Student: Which surface of this protein-tyrosine-phosphatase does the nanobody cover?
The target sequence is: MIKILFICHGNICRSPMAEFVLKDMVKTKNIQDQFFIASAATSTEEIGNPVHYGTRDKLAHYGISVAGKTAVRMKKQDYEAYDYLIGMDSANIRNMLRITGGDPSHKIYKLLEFAGSARDIADPWYTGNFDATYEDIVEGCEALLQGLQSTPPSPCKTKKPDEKEKKLPHSKSKN
The starting nanobody is: DVQLVESGGGLVQPGGSLRLSCAASESIDDSFTMAWYRQGPGEQRELVAVIYSEGIIDYADSVKGRFTISRDNAKNMVYLLMSNLRPEDTAVYYCNRGPFGPWGQGTQVTVSS

The two are predicted to dock like this:
Amino acid sequence: MIKILFICHGNICRSPMAEFVLKDMVKTKNIQDQFFIASAATSTEEIGNPVHYGTRDKLAHYGISVAGKTAVRMKKQDYEAYDYLIGMDSANIRNMLRITGGDPSHKIYKLLEFAGSARDIADPWYTGNFDATYEDIVEGCEALLQGLQSTPPSPCKTKKPDEKEKKLPHSKSKN
Amino acid sequence: DVQLVESGGGLVQPGGSLRLSCAASESIDDSFTMAWYRQGPGEQRELVAVIYSEGIIDYADSVKGRFTISRDNAKNMVYLLMSNLRPEDTAVYYCNRGPFGPWGQGTQVTVSS
Repeated sequence: MIKILFICHGNICRSPMAEFVLKDMVKTKNIQDQFFIASAATSTEEIGNPVHYGTRDKLAHYGISVAGKTAVRMKKQDYEAYDYLIGMDSANIRNMLRITGGDPSHKIYKLLEFAGSARDIADPWYTGNFDATYEDIVEGCEALLQGLQSTPPSPCKTKKPDEKEKKLPHSKSKN
Repeated sequence: DVQLVESGGGLVQPGGSLRLSCAASESIDDSFTMAWYRQGPGEQRELVAVIYSEGIIDYADSVKGRFTISRDNAKNMVYLLMSNLRPEDTAVYYCNRGPFGPWGQGTQVTVSS
């Protein structure tokens, strides 16, 4: 099982969009049982709030429900609980590294890096443009999934035999 | 597609220094994350150092204080300066721009008395 945590500043626009887009992709391919997908925030500003209406409405256009998702904070223990911690922009990366205290297993990436791009995904909270954000997120999620299915993840896997008793899944994002 | 070519490896005595270079075939900028990995005899490839966009750097615990990653975007180069080398640093060193590649051919570093 591959465990993926998407992160953005507030966990109401970009990272929930990525979570539910990827959930829909794996469900459509009948491989959802191979993945655990969640999302979280680097800040506390929106904790407990539902997905932003712009993201909700954009995804609803494609038949994707975000019902039940509320914003939650990324925690230090998420580093050990997930295989990938994926931010939307460089500020997310900086803040994730601050929360985790480092990235010794190289789990932290920007989403579009999987598509070979250094671009940030713009925050539609500020731009108002949920269409452009959706297109970038789909591009990143498609590339991520394609790489996971055809190429093994980075060979740099944990050198530390870390305890097996596990970190809890962060999100209650059951469809 | 970008190609990555590592160089600067060789045979060195314990306590010695080497500077590895990674040349990219296309322009890279500060926005790309670049990393060095190594694979020792009979071992899995492991992360050594990573330089993120905006210049944030992280190191494997085993090399902290001895290795320094840097980049020169004008030359499309990423470097790994290795100091105080130990026999357990013996490995093929690879540079990388992403979780799924591309990978270079690697450069052999051998630390032997």

Tutor: Its CDR2 lies against the target's helix carrying S90, I93, R94 and L97, and reaches the loop at D103. Framework residues meet the target's H106 and C156, CDR1 sits by E113, S117 and A118, and CDR3 rests on a largely nonpolar patch around Y109, F114 and L148. Numbering is sequential along each chain, with no antibody scheme. All structures and effects here are computed, not measured by experiment.

Student: Taking that nanobody as the parent, what does T33H+Y52M do?

Tutor: The modelled interface deteriorates sharply. In the parent, T33 hydrogen-bonds to the target's E113, while Y52 lies against I93 and L97 and hydrogen-bonds to D103. Methionine lacks the hydroxyl for that bond, but the mutant has no reliable pose, so the cause is uncertain.

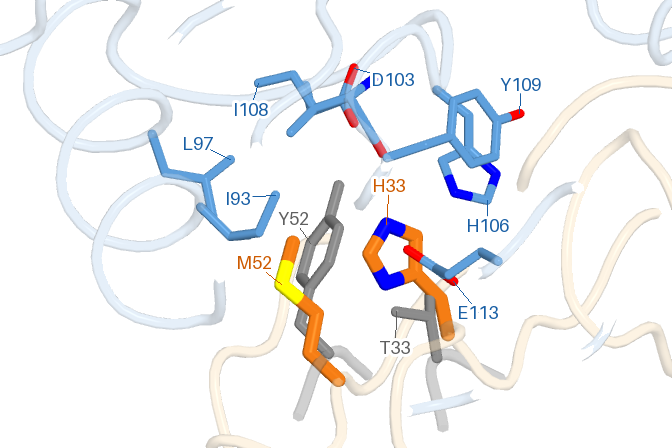
T33H+Y52M laid onto the parent's pose near target I93, L97, D103 and E113, with old side chains gray, new ones orange and target residues blue. These views use one predicted model apiece and draw its polar contacts as dashes; the discussion ignores those that don't recur across predictions.

Student: What about S53G+P99M?

Tutor: It scores below the parent. Glycine removes the hydroxyl that bonds to the target's S90, and methionine replaces a rigid CDR3 proline resting on Y109 and F114. Either could matter, and the mutant's placement is too uncertain to tell.

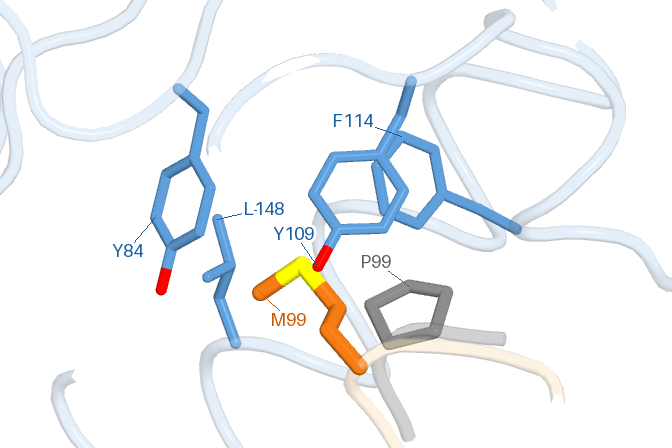
P99M with target Y84, Y109, F114 and L148.

Student: And D29F+I56G?

Tutor: The predicted effect is strongly negative. The parent's D29 has no lasting target contact, whereas I56 leans on the target's R94. Glycine may forfeit that packing, though no dependable pose emerges to show it.

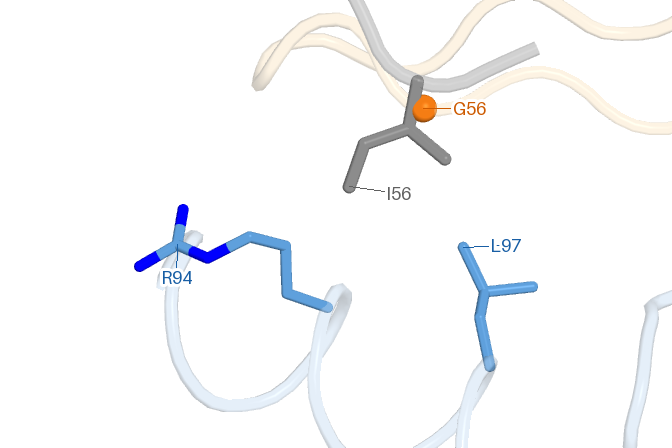
I56G with target R94 and L97.

Student: How does S31A+S53Y fare?

Tutor: The modelled interaction gets weaker. The binder shifts, and A31 only grazes the target's A118, where S31 was packed. Y53 lies against S90, K110 and A118 but loses the serine's hydrogen bond to S90, so added bulk may be a poor substitute for that bond.

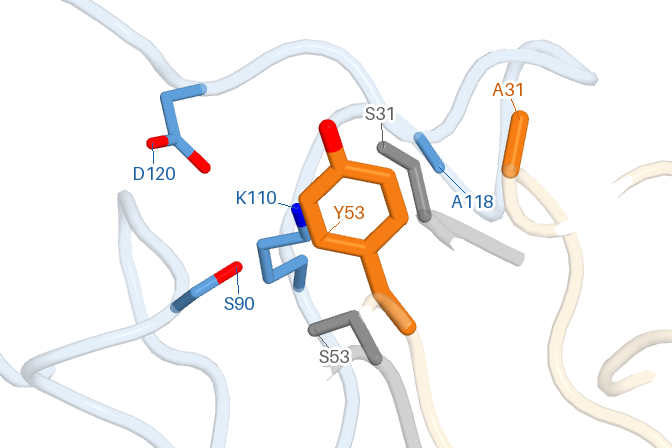
S31A+S53Y with target S90, K110, A118 and D120.

Student: What happens with F100Y alone?

Tutor: The modelled interface improves, and this mutant becomes the parent. F100 sits against the target's F114, G147, L148 and P153. Tyrosine keeps a ring on F114 and G147, adds L144, and hydrogen-bonds to the backbone of L144 and L148. Those bonds plausibly outweigh what the shifted pose gives up: F32's contact with target S117 and T33's bond to target E113.

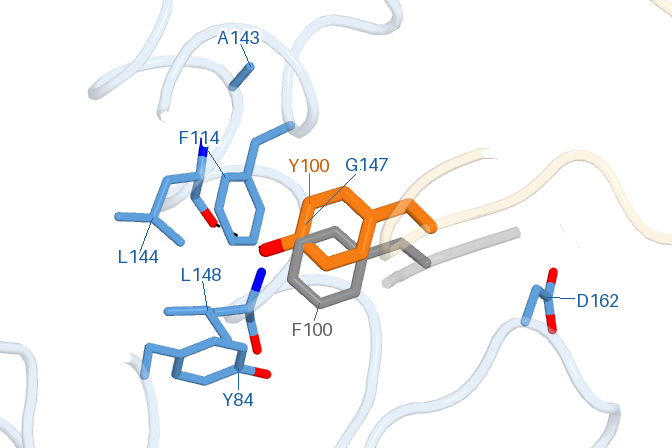
F100Y with target F114, L144, G147 and L148.

Student: From there, what does F32L+E54D give?

Tutor: It scores below the new parent. L32 reaches the target's S117 as well as A118, and D54 keeps the salt bridge to R94 while touching S90. As the pose moves, T33 and S53 also gain hydrogen bonds to target E113 and K110. These contacts don't explain the decline.

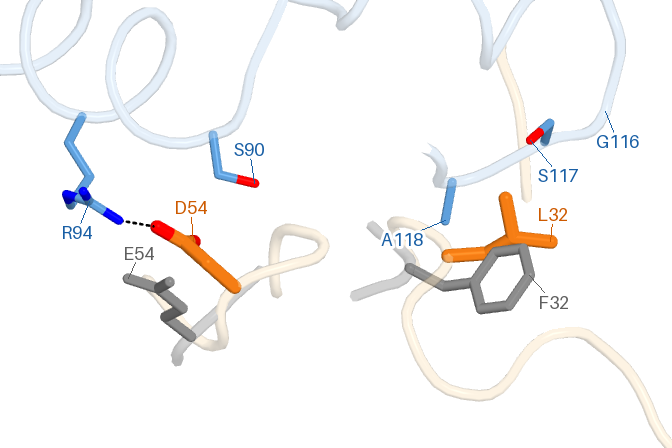
F32L+E54D with target S90, R94, S117 and A118.

Student: And G98E+Y100H?

Tutor: The modelled interaction gets much weaker, with no trustworthy pose. G98 has no stable target contact, but glutamate adds bulk and charge to CDR3. Histidine is smaller and more polar than tyrosine and may suit the target's F114 and L144 less well.

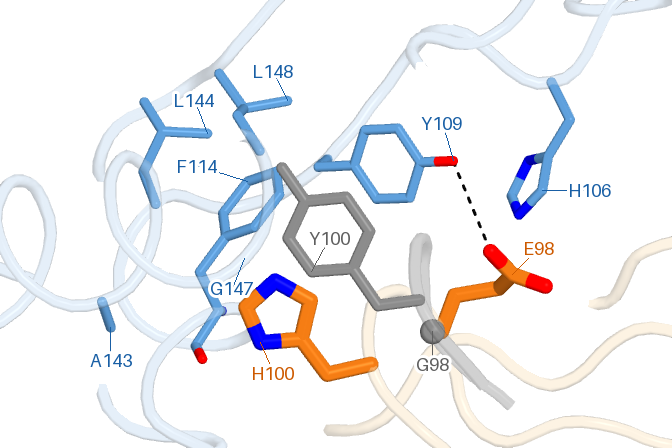
G98E+Y100H with target Y109, F114, L144 and L148.

Student: What about S53F+G98R?

Tutor: It falls far below the parent and cannot be placed with confidence. Phenylalanine cannot make S53's hydrogen bond to the target's S90, and arginine may crowd a loop position that had no side chain.

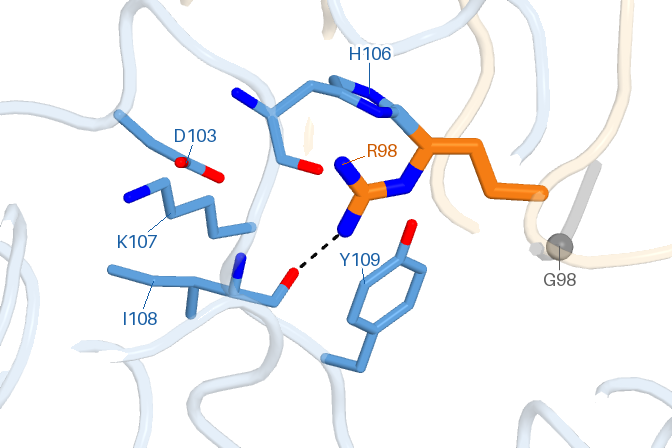
G98R with target D103, H106, I108 and Y109.

Student: How does S31P+Y100Q come out?

Tutor: The predicted effect is heavily negative. Position 31 stays marginal, brushing the target's A118. In a shifted pose, Q100 touches F114 and bonds to the backbone of A143, but loses tyrosine's contacts with L144, G147 and L148. The missing ring is a likely cause, although proline could also strain CDR1.

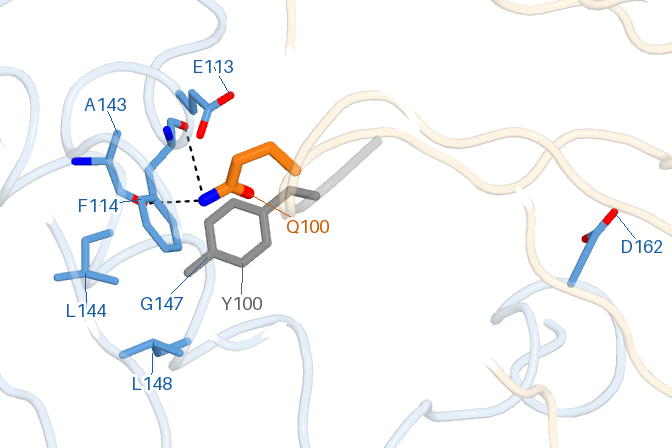
Y100Q with target F114, A143, L144 and L148.

Student: And D58L+P99M?

Tutor: The modelled interface deteriorates badly. Leucine cannot reproduce D58's hydrogen bond to the backbone of the target's D103, and the proline against Y109, E113 and F114 is gone. With no settled pose, the two effects can't be separated.

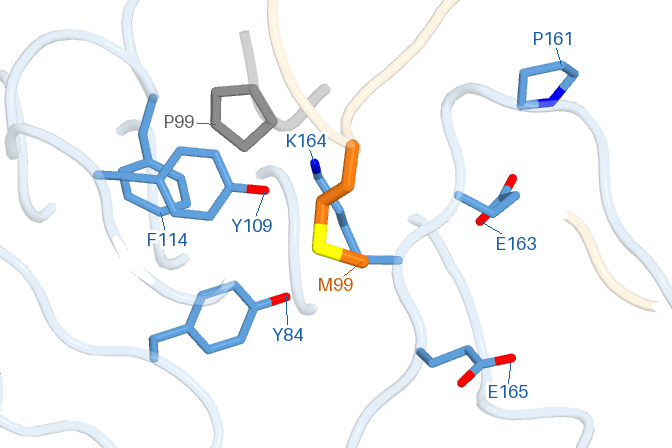
P99M laid onto the parent's pose, with target Y84, Y109 and F114.

Student: What does Y100S do by itself?

Tutor: The modelled interaction becomes far weaker, and the pose is no longer reliable. Serine keeps a hydroxyl but is presumably too short to cover the target's F114, L144 and G147 or reach the backbone that tyrosine bonds to. This single replacement suggests that a hydroxyl is little use here without the ring.

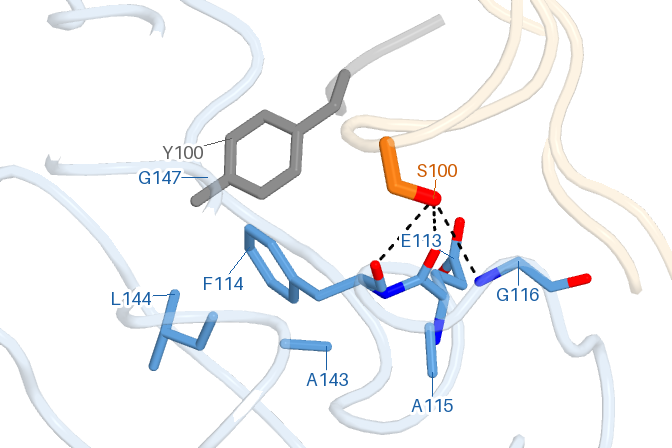
Y100S with target F114, L144 and G147.

Student: How about E54D+Y100F?

Tutor: This one scores below the parent. D54 retains the salt bridge to the target's R94. F100, in a shifted pose, rests on F114, L144, G147, L148 and T151 but cannot make tyrosine's backbone bonds. That loss may contribute, as may the shorter acid at 54.

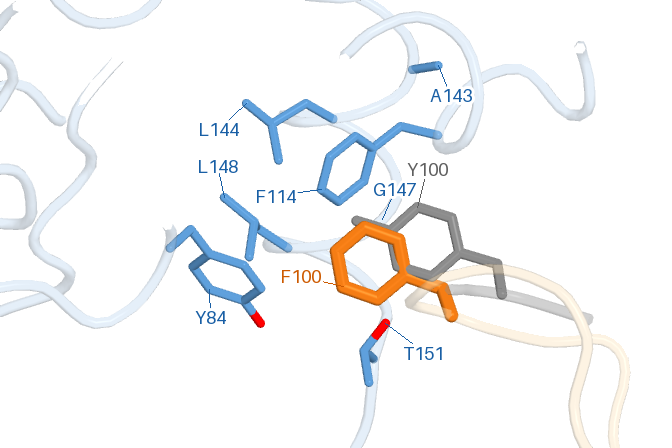
Y100F with target F114, L144, G147, L148 and T151.

Student: What is the effect of F32L+D58Y?

Tutor: The modelled interface improves greatly, and both replacements pass into the parent. Y58 trades aspartate's backbone hydrogen bond for packing along the target's G102, D103 and P104. L32 extends from A118 to E113, G116 and S117. The pose shifts, with T33 now bonding to target E113 through both backbone and side chain, and S53 to target K110. The ring may suit that loop by lying across it, but neither replacement can take sole credit.

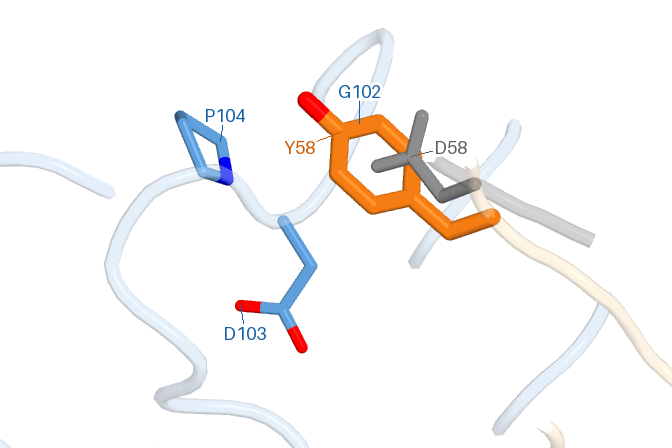
D58Y with target G102, D103 and P104.

Student: Then what does Y58E do?

Tutor: The predicted effect is negative. Glutamate leaves the target's G102 to P104 loop and touches L97 instead, while L32 loses target A118 and S53 its bond to target S90. Tyrosine thus appears to fit better, perhaps because it offers a broad face and brings no negative charge toward the target's D103.

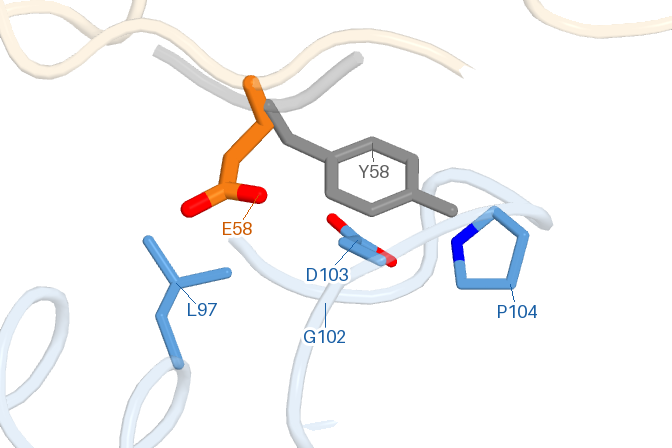
Y58E with target L97, G102, D103 and P104.

Student: And I56V?

Tutor: The modelled interaction weakens. I56 spans the target's S90, I93 and R94, whereas valine, one carbon smaller, reaches only R94. The pose shifts, and the hydrogen bond to S90 passes from binder S53 to E54. Isoleucine's extra reach probably helps it fill the space against this helix.

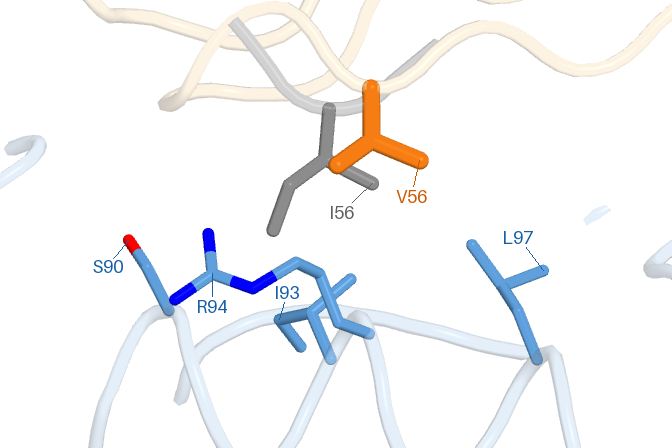
I56V with target S90, I93, R94 and L97.

Student: What about S53G+Y100R?

Tutor: It scores far below the parent. The binder moves, and G53 loses serine's bonds to the target's S90 and K110. R100 keeps only F114, giving up L144, G147, P152 and the backbone bonds. A flexible, charged side chain seems ill suited to that patch, though both sites suffer at once.

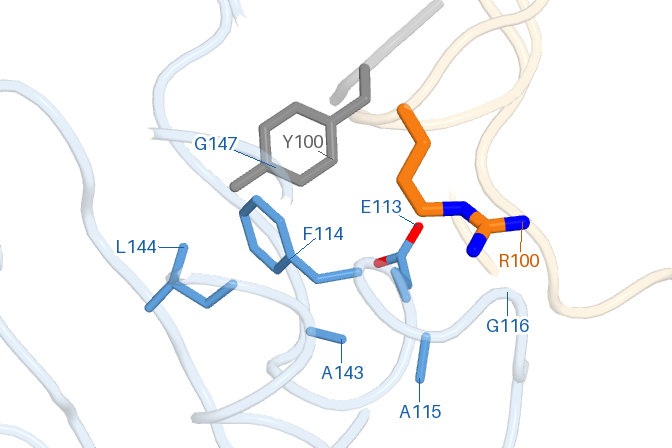
Y100R with target F114, L144 and G147.

Student: How does V50H+P99M do?

Tutor: The modelled interface deteriorates severely, leaving no credible pose. V50 sits against the target's H106, where a larger, polar histidine may not fit. P99 again gives up its place on Y109, E113 and F114. Every mutant with P99M scores lower, but each also carries another replacement.

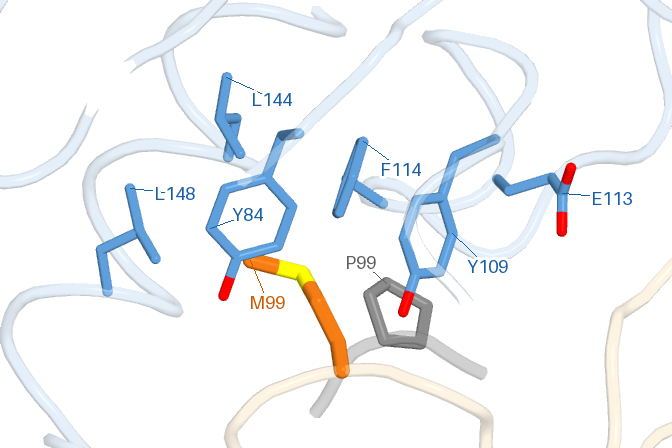
P99M with target Y84, Y109, E113 and F114.

Student: And S31D+Y100F?

Tutor: The predicted effect is positive, and this mutant becomes the parent. D31, like the serine, only skims the target's A118. F100 loses the backbone bonds but packs against F114, L144, G147 and L148, while P99 exchanges target E113 for Y84. The contacts don't clearly explain the gain. Since tyrosine scored above phenylalanine in the starting design, the difference may come from D31 or the changed surroundings.

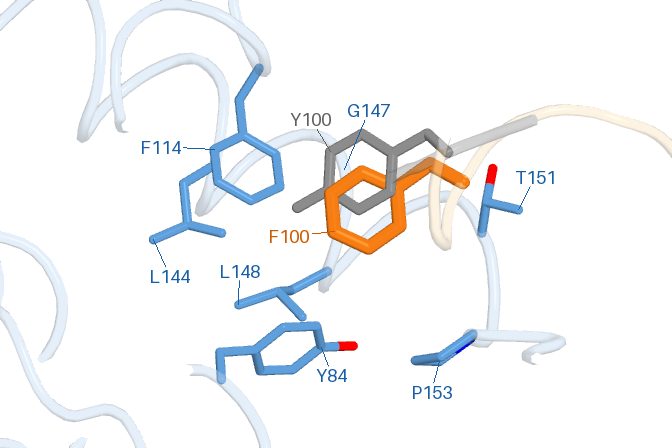
Y100F with target Y84, F114, L144, G147 and L148.

Student: Which design comes out best overall?

Tutor: That one, which scores far above the start and has a confidently predicted interface. It carries S31D+F32L+D58Y, with position 100 back to phenylalanine.
Its sequence is: DVQLVESGGGLVQPGGSLRLSCAASESIDDDLTMAWYRQGPGEQRELVAVIYSEGIIYYADSVKGRFTISRDNAKNMVYLLMSNLRPEDTAVYYCNRGPFGPWGQGTQVTVSS

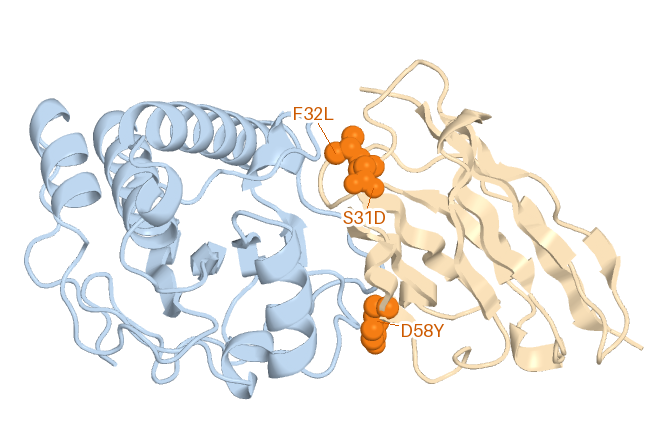
The final complex, with the target pale blue, the binder pale orange and side chains that differ from the start as orange spheres.

Student: So what does this target want from a binder?

Tutor: The predictions favor a large aromatic ring at binder position 100, against the target's F114, L144, G147 and L148. Phenylalanine and tyrosine both serve, depending on context. In CDR2 they favor tyrosine over glutamate at 58, along the target's G102 to P104 loop, and isoleucine over valine at 56, against S90, I93 and R94.

Support for the rest is less direct, because those replacements come in pairs. The best model has L32 beside the target's G116 to A118, T33 bonding to E113, and a small hydroxyl at 53 bonding to S90 and K110. Binder Y52 combines packing on the target's I93 and L97 with a bond to D103, V50 rests on H106, and P99 sits on Y84, Y109 and F114. Framework Y37 and L47, never varied, also meet the target's H106.

The predictions argue against serine at 100 and, more tentatively, histidine, glutamine or arginine there. They also suggest avoiding glycine or aromatic bulk at 53, glycine at 56, large charged residues at 98 and methionine at 99.